Engineer: The target is large ribosomal subunit protein uL11 from Alphaproteobacteria.

Target sequence: MAVVSKESKKKVPVKTIRLKIGAGEATPKPPVGPALGQHGLNIQEFCKSFNAKTEHLEKGAPVKVLIDVYADRKFDFRVTKPVASYLLKKAAGVSKGSSSTGKGSPIATLSRAKLEEIASFKIDDMNAYDIASAARTLEGSARSLGIQIKD

Starting minibinder: MSIYELMIIMIIILAEVFKEDPEVGEEYQDEFEDLVYRYYEEGESEEESKRLLRRLMKRMLRFVIRQLRRRQ

Analyst: Every structure and outcome here is computed, so each verdict reflects a prediction and not a laboratory measurement.

Engineer: What happens with I8->L and E33->Y in the binder?

Analyst: The calculation strongly disfavors that variant. In the starting design, I8 on the first helix touches target A108, and E33 on the second touches target V83. The variant has no reliable placement on the target, and either replacement could be responsible.

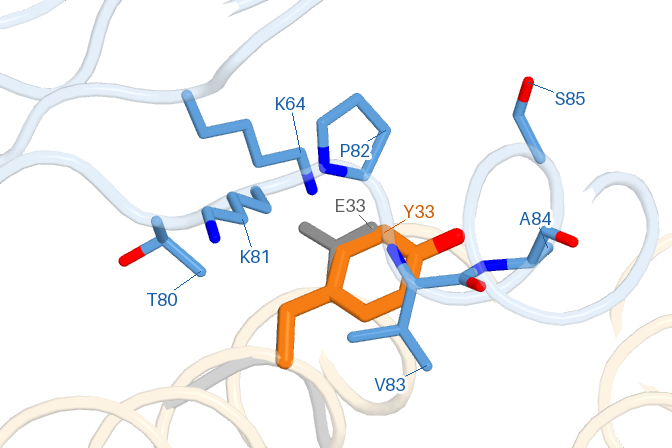
E33->Y is overlaid on the earlier pose near target K64 and T80 to S85, with the old side chain gray, the new orange and the target blue. Each close-up shows one of several predicted models, with close polar atoms joined by dashes; the text goes by what most predictions agree on, which may be fewer bonds.

Engineer: And I9->L with D30->W?

Analyst: This pair is predicted to be helpful and becomes the current lead. L9 keeps isoleucine's contacts with target L110 and I118 and adds L115. D30 forms salt bridges with target R18 and K64, whereas W30 lies against R18, K20, K64 and L66. Arginine and lysine have long hydrocarbon stems, which may give the broad ring a good surface to cover. The credit belongs to the pair.

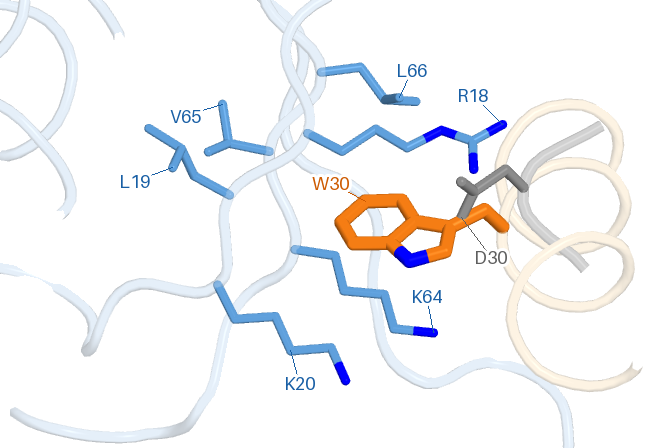
D30->W is shown with target R18, K20, K64 and L66.

Engineer: On that lead, what about I11->Y and E41->K?

Analyst: They are predicted to be very damaging. Binder I11 touches target L88, while E41, on the second helix, has no consistent partner. The variant cannot be positioned with confidence. Tyrosine may be too bulky, but the charge reversal could also matter.

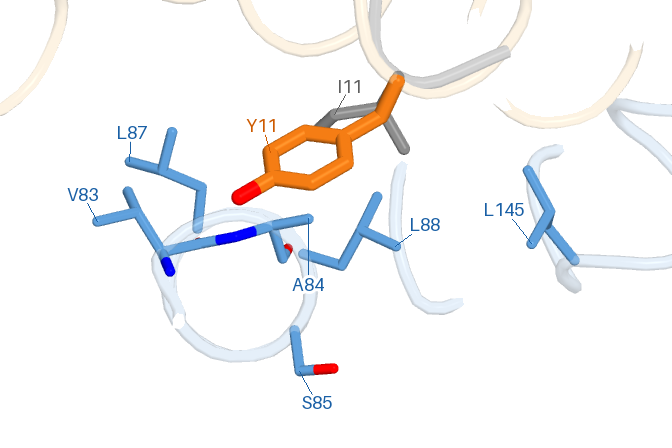
I11->Y is overlaid on the earlier pose near target V83, A84, L87 and L88.

Engineer: How does I11->L do alone?

Analyst: It is superior by the score and joins the current lead. The side chain's contacts shift from target L88 to V83 and A84. Binder Y4 also gains contact with target L87 and K90, and binder Q29 hydrogen-bonds to target K64. Leucine and isoleucine are the same size, so the different branching probably seats the helix better.

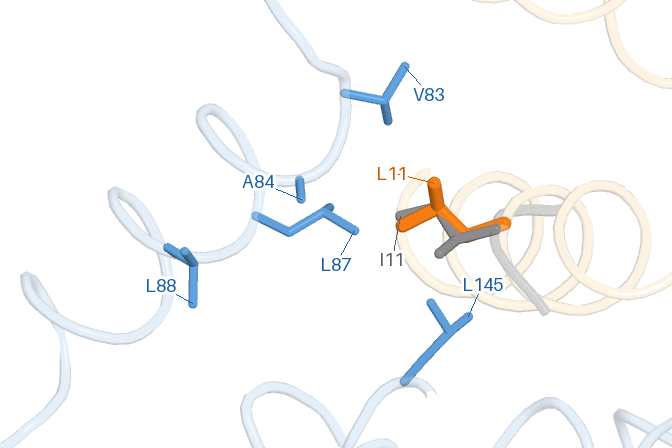
I11->L is shown with target V83, A84, L87 and L88.

Engineer: What comes of I12->W with W30->Q?

Analyst: The result is far inferior by the score, with no dependable binding arrangement predicted. In the lead, I12 nestles among target L138, S141, A142 and I147, where tryptophan may not fit. Glutamine meanwhile removes the ring covering the target strands around K20 and L66. Either could be costly.

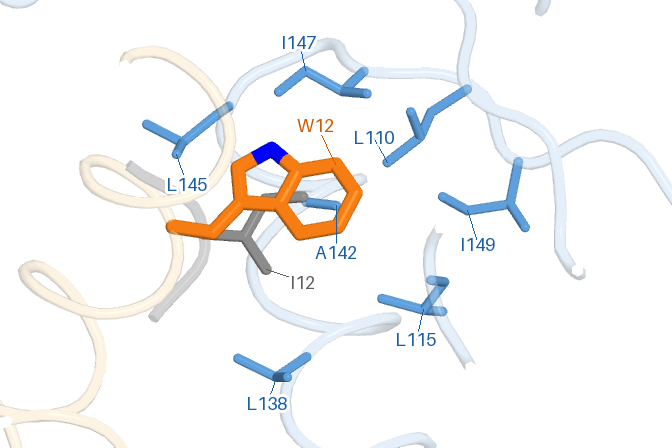
I12->W is shown with target L138, A142, L145 and I147.

Engineer: How about F32->Y and R54->Y?

Analyst: These are strongly disfavored by the calculation. F32 touches target V83, but Y32 loses that contact, perhaps because its hydroxyl suits a nonpolar site poorly. On the third helix, Y54 rests against target F121, which R54 only grazes. That closer contact does not save the variant, in which binder Y4 also leaves target L87 and K90.

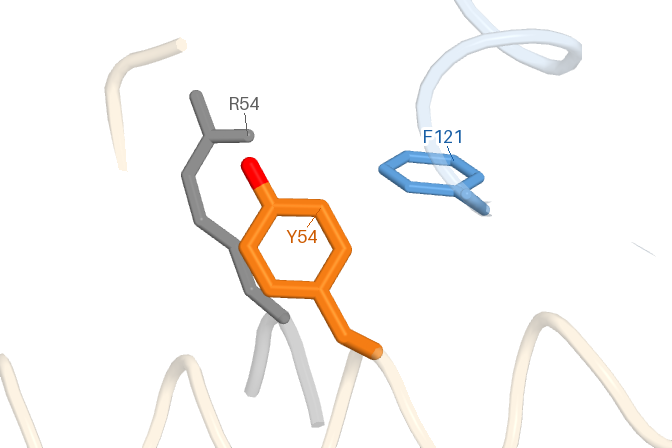
R54->Y is shown with target F121.

Engineer: What if the replacements are I13->V and E33->V?

Analyst: They are predicted to be very harmful, and the binder sits differently on the target. The shorter V13 no longer reaches target L138. Position 33 gives up its salt bridge with target K64 and ends up against R18, L19 and K20. Both losses may contribute, as may valine's weak preference for helices.

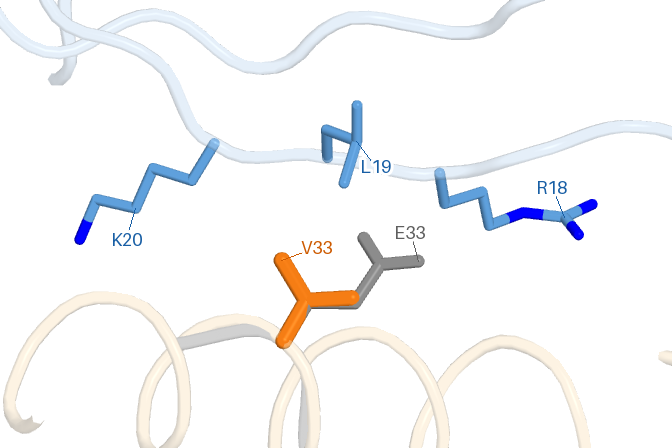
E33->V is shown near target R18, L19 and K20, with the old binder overlaid on the new pose.

Engineer: And L11->T with W30->D?

Analyst: The calculation disfavors them heavily and finds no trustworthy placement. Threonine puts a smaller, polar side chain where leucine meets target V83 and A84, and aspartate removes the ring from the target strands. The starting design does dock with D30, so that replacement may not explain the whole decline.

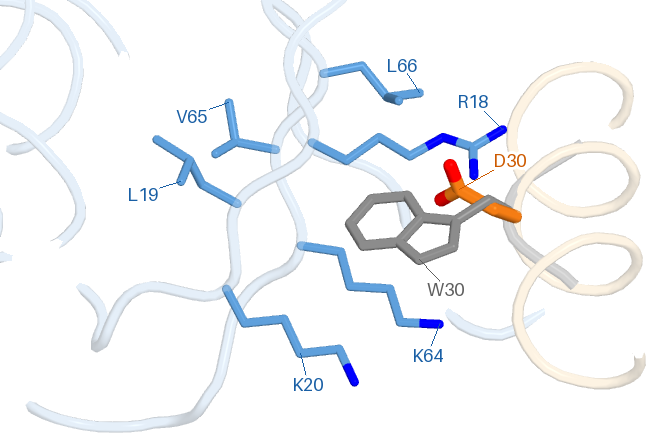
W30->D is overlaid on the earlier pose near target R18, K20, K64 and L66.

Engineer: What do Q29->E and Y39->F do?

Analyst: They are predicted to be advantageous, and both enter the current lead. Position 29's hydrogen bond with target K64 becomes a salt bridge, and binder M7 gains contact with target V83. Neither residue at position 39 engages the target consistently. The added charge attraction is the more visible explanation, though an indirect effect of F39 remains possible.

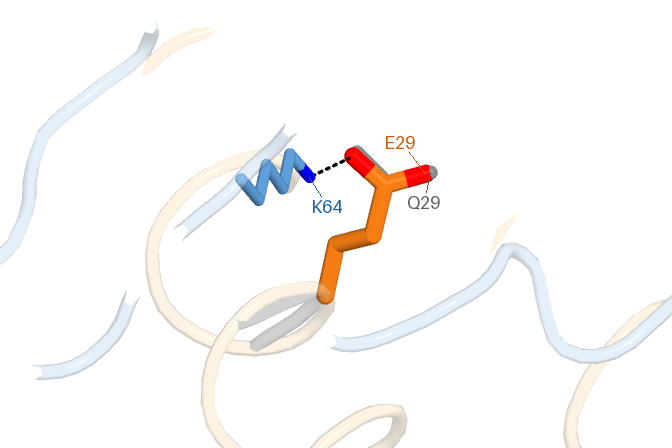
Q29->E is shown with target K64.

Engineer: What about Y40->F by itself?

Analyst: It is inferior by the score. F40 keeps tyrosine's contact with target Y86 and adds K90, while binder Y4 loses target L87. The contacts do not clearly explain why removing the hydroxyl should hurt.

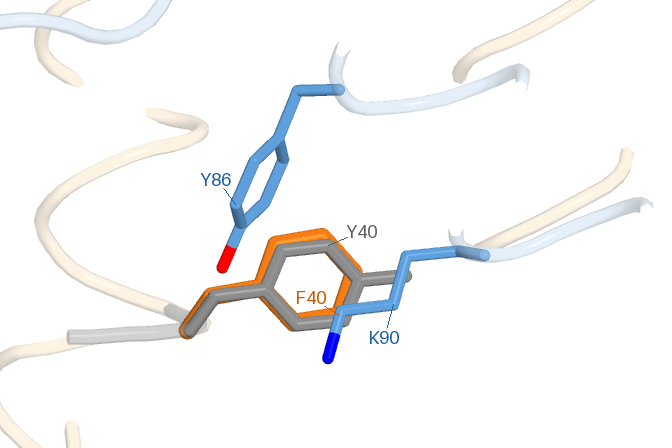
Y40->F is shown with target Y86 and K90.

Engineer: And E47->A?

Analyst: That is predicted to be harmless, with no clear gain, so the lead stands. This third-helix position has no lasting target contact as glutamate or alanine, which probably explains its tolerance.

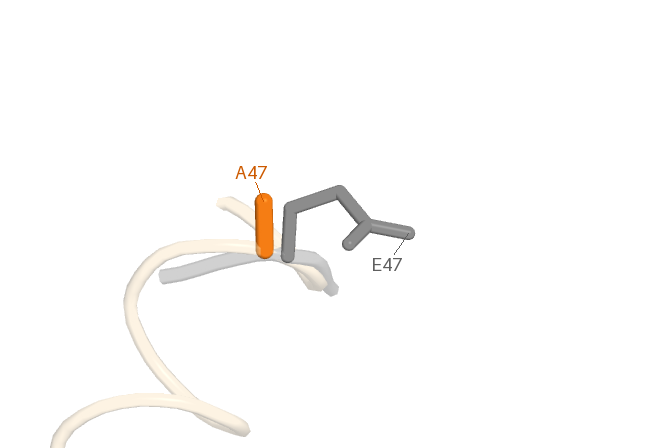
E47->A is shown, with no target residue close enough to draw.

Engineer: How does V36->A fare together with Y40->F?

Analyst: The pair is predicted to be tolerated, though not adopted. A36 still touches target V83 and Y86, and F40 stays against Y86. Elsewhere, binder I8 loses target L87 and binder L11 loses target V83, while binder E41 gains contact with target Y86. A smaller nonpolar side chain seems adequate at position 36, at least alongside F40.

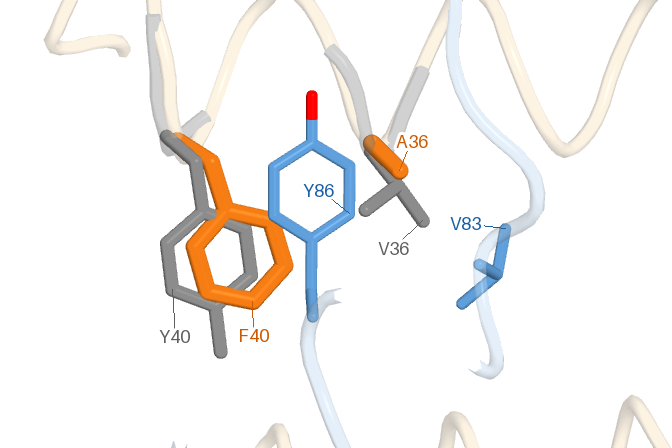
V36->A and Y40->F are shown with target V83 and Y86.

Engineer: What about M1->D and K19->T?

Analyst: The calculation disfavors them. M1, at the binder's tip, lies against target K114 and E117. Aspartate forms a salt bridge with K114 but also sits near the negative E117, which may cancel the benefit. T19 loses lysine's faint contact with target S141 and S144. Binder M7, I8 and L9 each shed a nonpolar contact too, and neither replacement can be singled out.

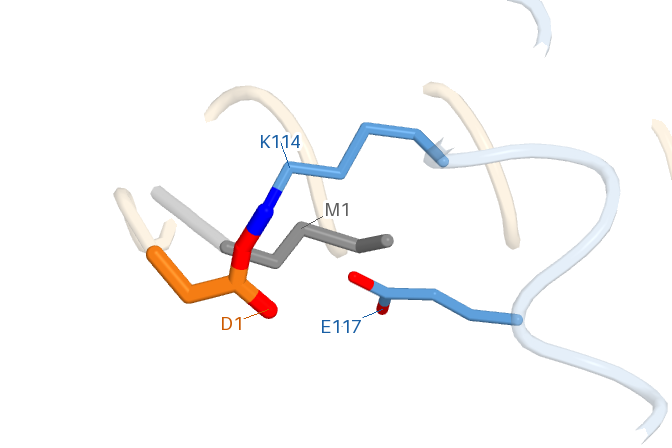
M1->D is shown with target K114 and E117.

Engineer: What does Y28->F do?

Analyst: It is about level by the score, and the lead stays. Neither ring at this second-helix position makes sustained contact with the target, so the hydroxyl appears dispensable.

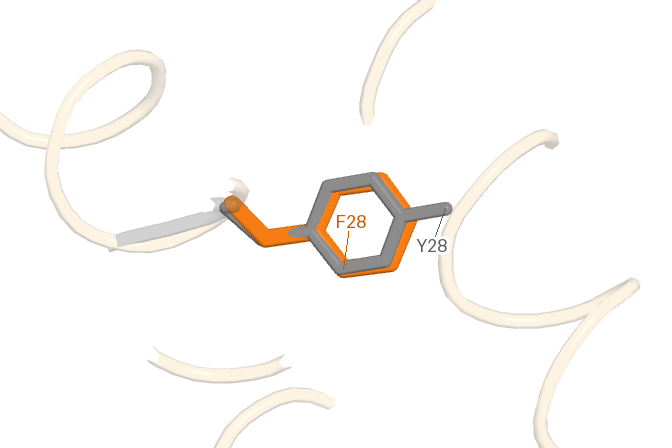
Y28->F is shown, with no target residue close enough to draw.

Engineer: And Y28->F combined with Y40->F?

Analyst: Together they are predicted to be harmless but no improvement. F28 remains uninvolved and F40 still touches target Y86, although binder Y4 and L11 lose target L87. Since F40 is unfavorable alone yet tolerated in both pairings, tyrosine's advantage there seems to depend on context.

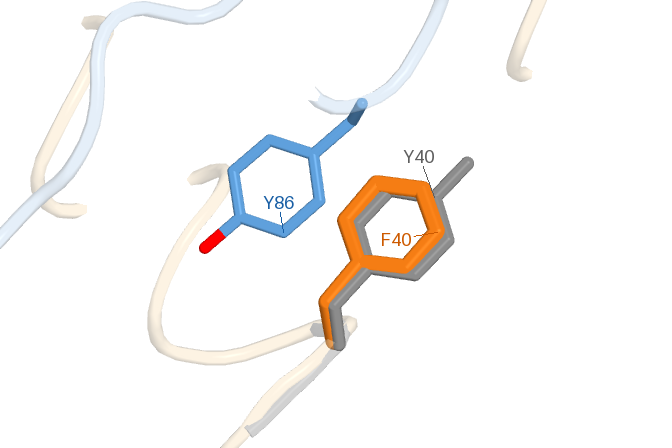
Y40->F is shown with target Y86.

Engineer: What happens with W30->N and E33->Y?

Analyst: Severe damage is predicted, and no convincing placement emerges. Asparagine is too small to reproduce tryptophan's coverage of target R18, L19, K20, K64 and L66, and tyrosine cannot keep E33's salt bridge with K64. Both replacements disturb the same patch, and their effects cannot be separated.

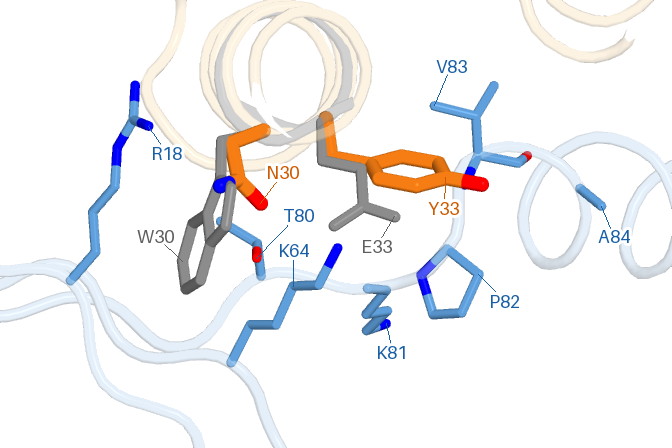
E33->Y and W30->N are overlaid on the earlier pose near target R18, K64 and T80 to A84.

Engineer: How about L9->F with W30->Y?

Analyst: That variant is much inferior by the score. F9 keeps leucine's partners, target L110, L115 and I118, while Y30 retains target R18, K64 and L66 but loses L19 and K20. Binder Y4 and M7 also lose contacts on the target helix bearing V83 and L87. The smaller ring at position 30 may cover too little, or the bulk at position 9 may nudge the first helix.

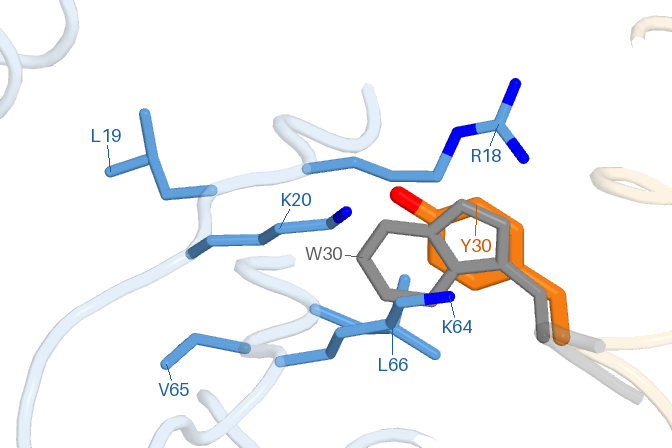
W30->Y is shown with target R18, L19, K20, K64 and L66.

Engineer: And I8->Y with L61->K?

Analyst: They are predicted to be highly damaging. I8 fits among target L87, A108, L110 and I147, but Y8 keeps only L87 and hydrogen-bonds to its backbone. On the third helix, K61 keeps target I123, loses I118 and hydrogen-bonds to the backbone of K122. Binder M1 and E5 lose contacts as well. The new hydrogen bonds apparently cannot repay the lost hydrophobic packing.

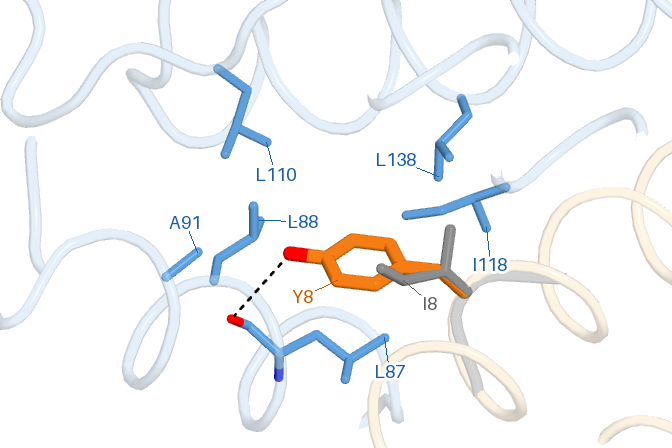
I8->Y is shown near target L87, L88, A91 and L110, with the old binder overlaid on the new pose.

Engineer: What about R54->L?

Analyst: It is predicted to be tolerated, without a gain that would change the lead. Both side chains touch target F121, suggesting that arginine contributes its hydrocarbon stem there more than its charge.

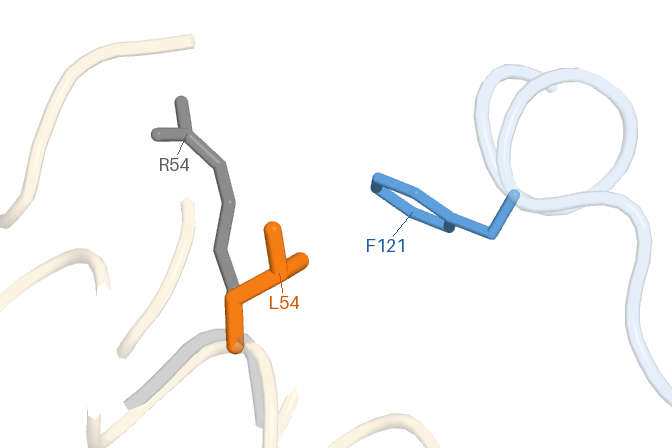
R54->L is shown with target F121.

Engineer: Which design comes out best overall?

Analyst: The one carrying I9->L, I11->L, Q29->E, D30->W and Y39->F. It is far superior to the start by the score, and its interface is confidently predicted.

Final sequence: MSIYELMILMLIILAEVFKEDPEVGEEYEWEFEDLVYRFYEEGESEEESKRLLRRLMKRMLRFVIRQLRRRQ

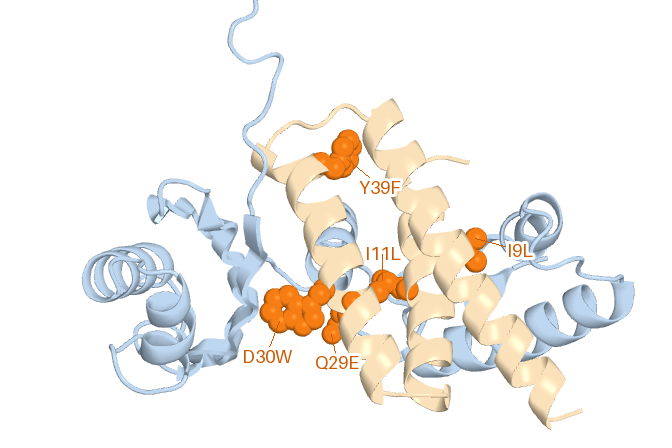
The final complex shows the target in pale blue, the binder in pale orange and side chains that differ from the start as orange spheres.

Engineer: What does this target want from a binder?

Analyst: The predictions favor medium-sized aliphatic side chains along the binder's first helix. I8, L9, I12 and I13 meet the hydrophobic surface around target L110, I118, L138 and I147, while L11 meets V83, A84 and L87. Leucine at position 11 is the one gain traced to a single replacement.

On the second helix, they favor a broad W30 over the target strands, with acidic E29 and E33 pairing with target K64. F32, V36 and Y40 cover target V83 and Y86. On the third helix, nonpolar L61 lies against target I118 and I123. Binder positions 28, 36, 47 and 54 accept some change.

The predictions argue against aromatic bulk at binder positions 8, 9, 11 and 12, smaller residues at 13 and 30, loss of the acid at 33, and added polarity at 11, 32 or 61. Those warnings all come from paired replacements, so each is an inference about the individual position.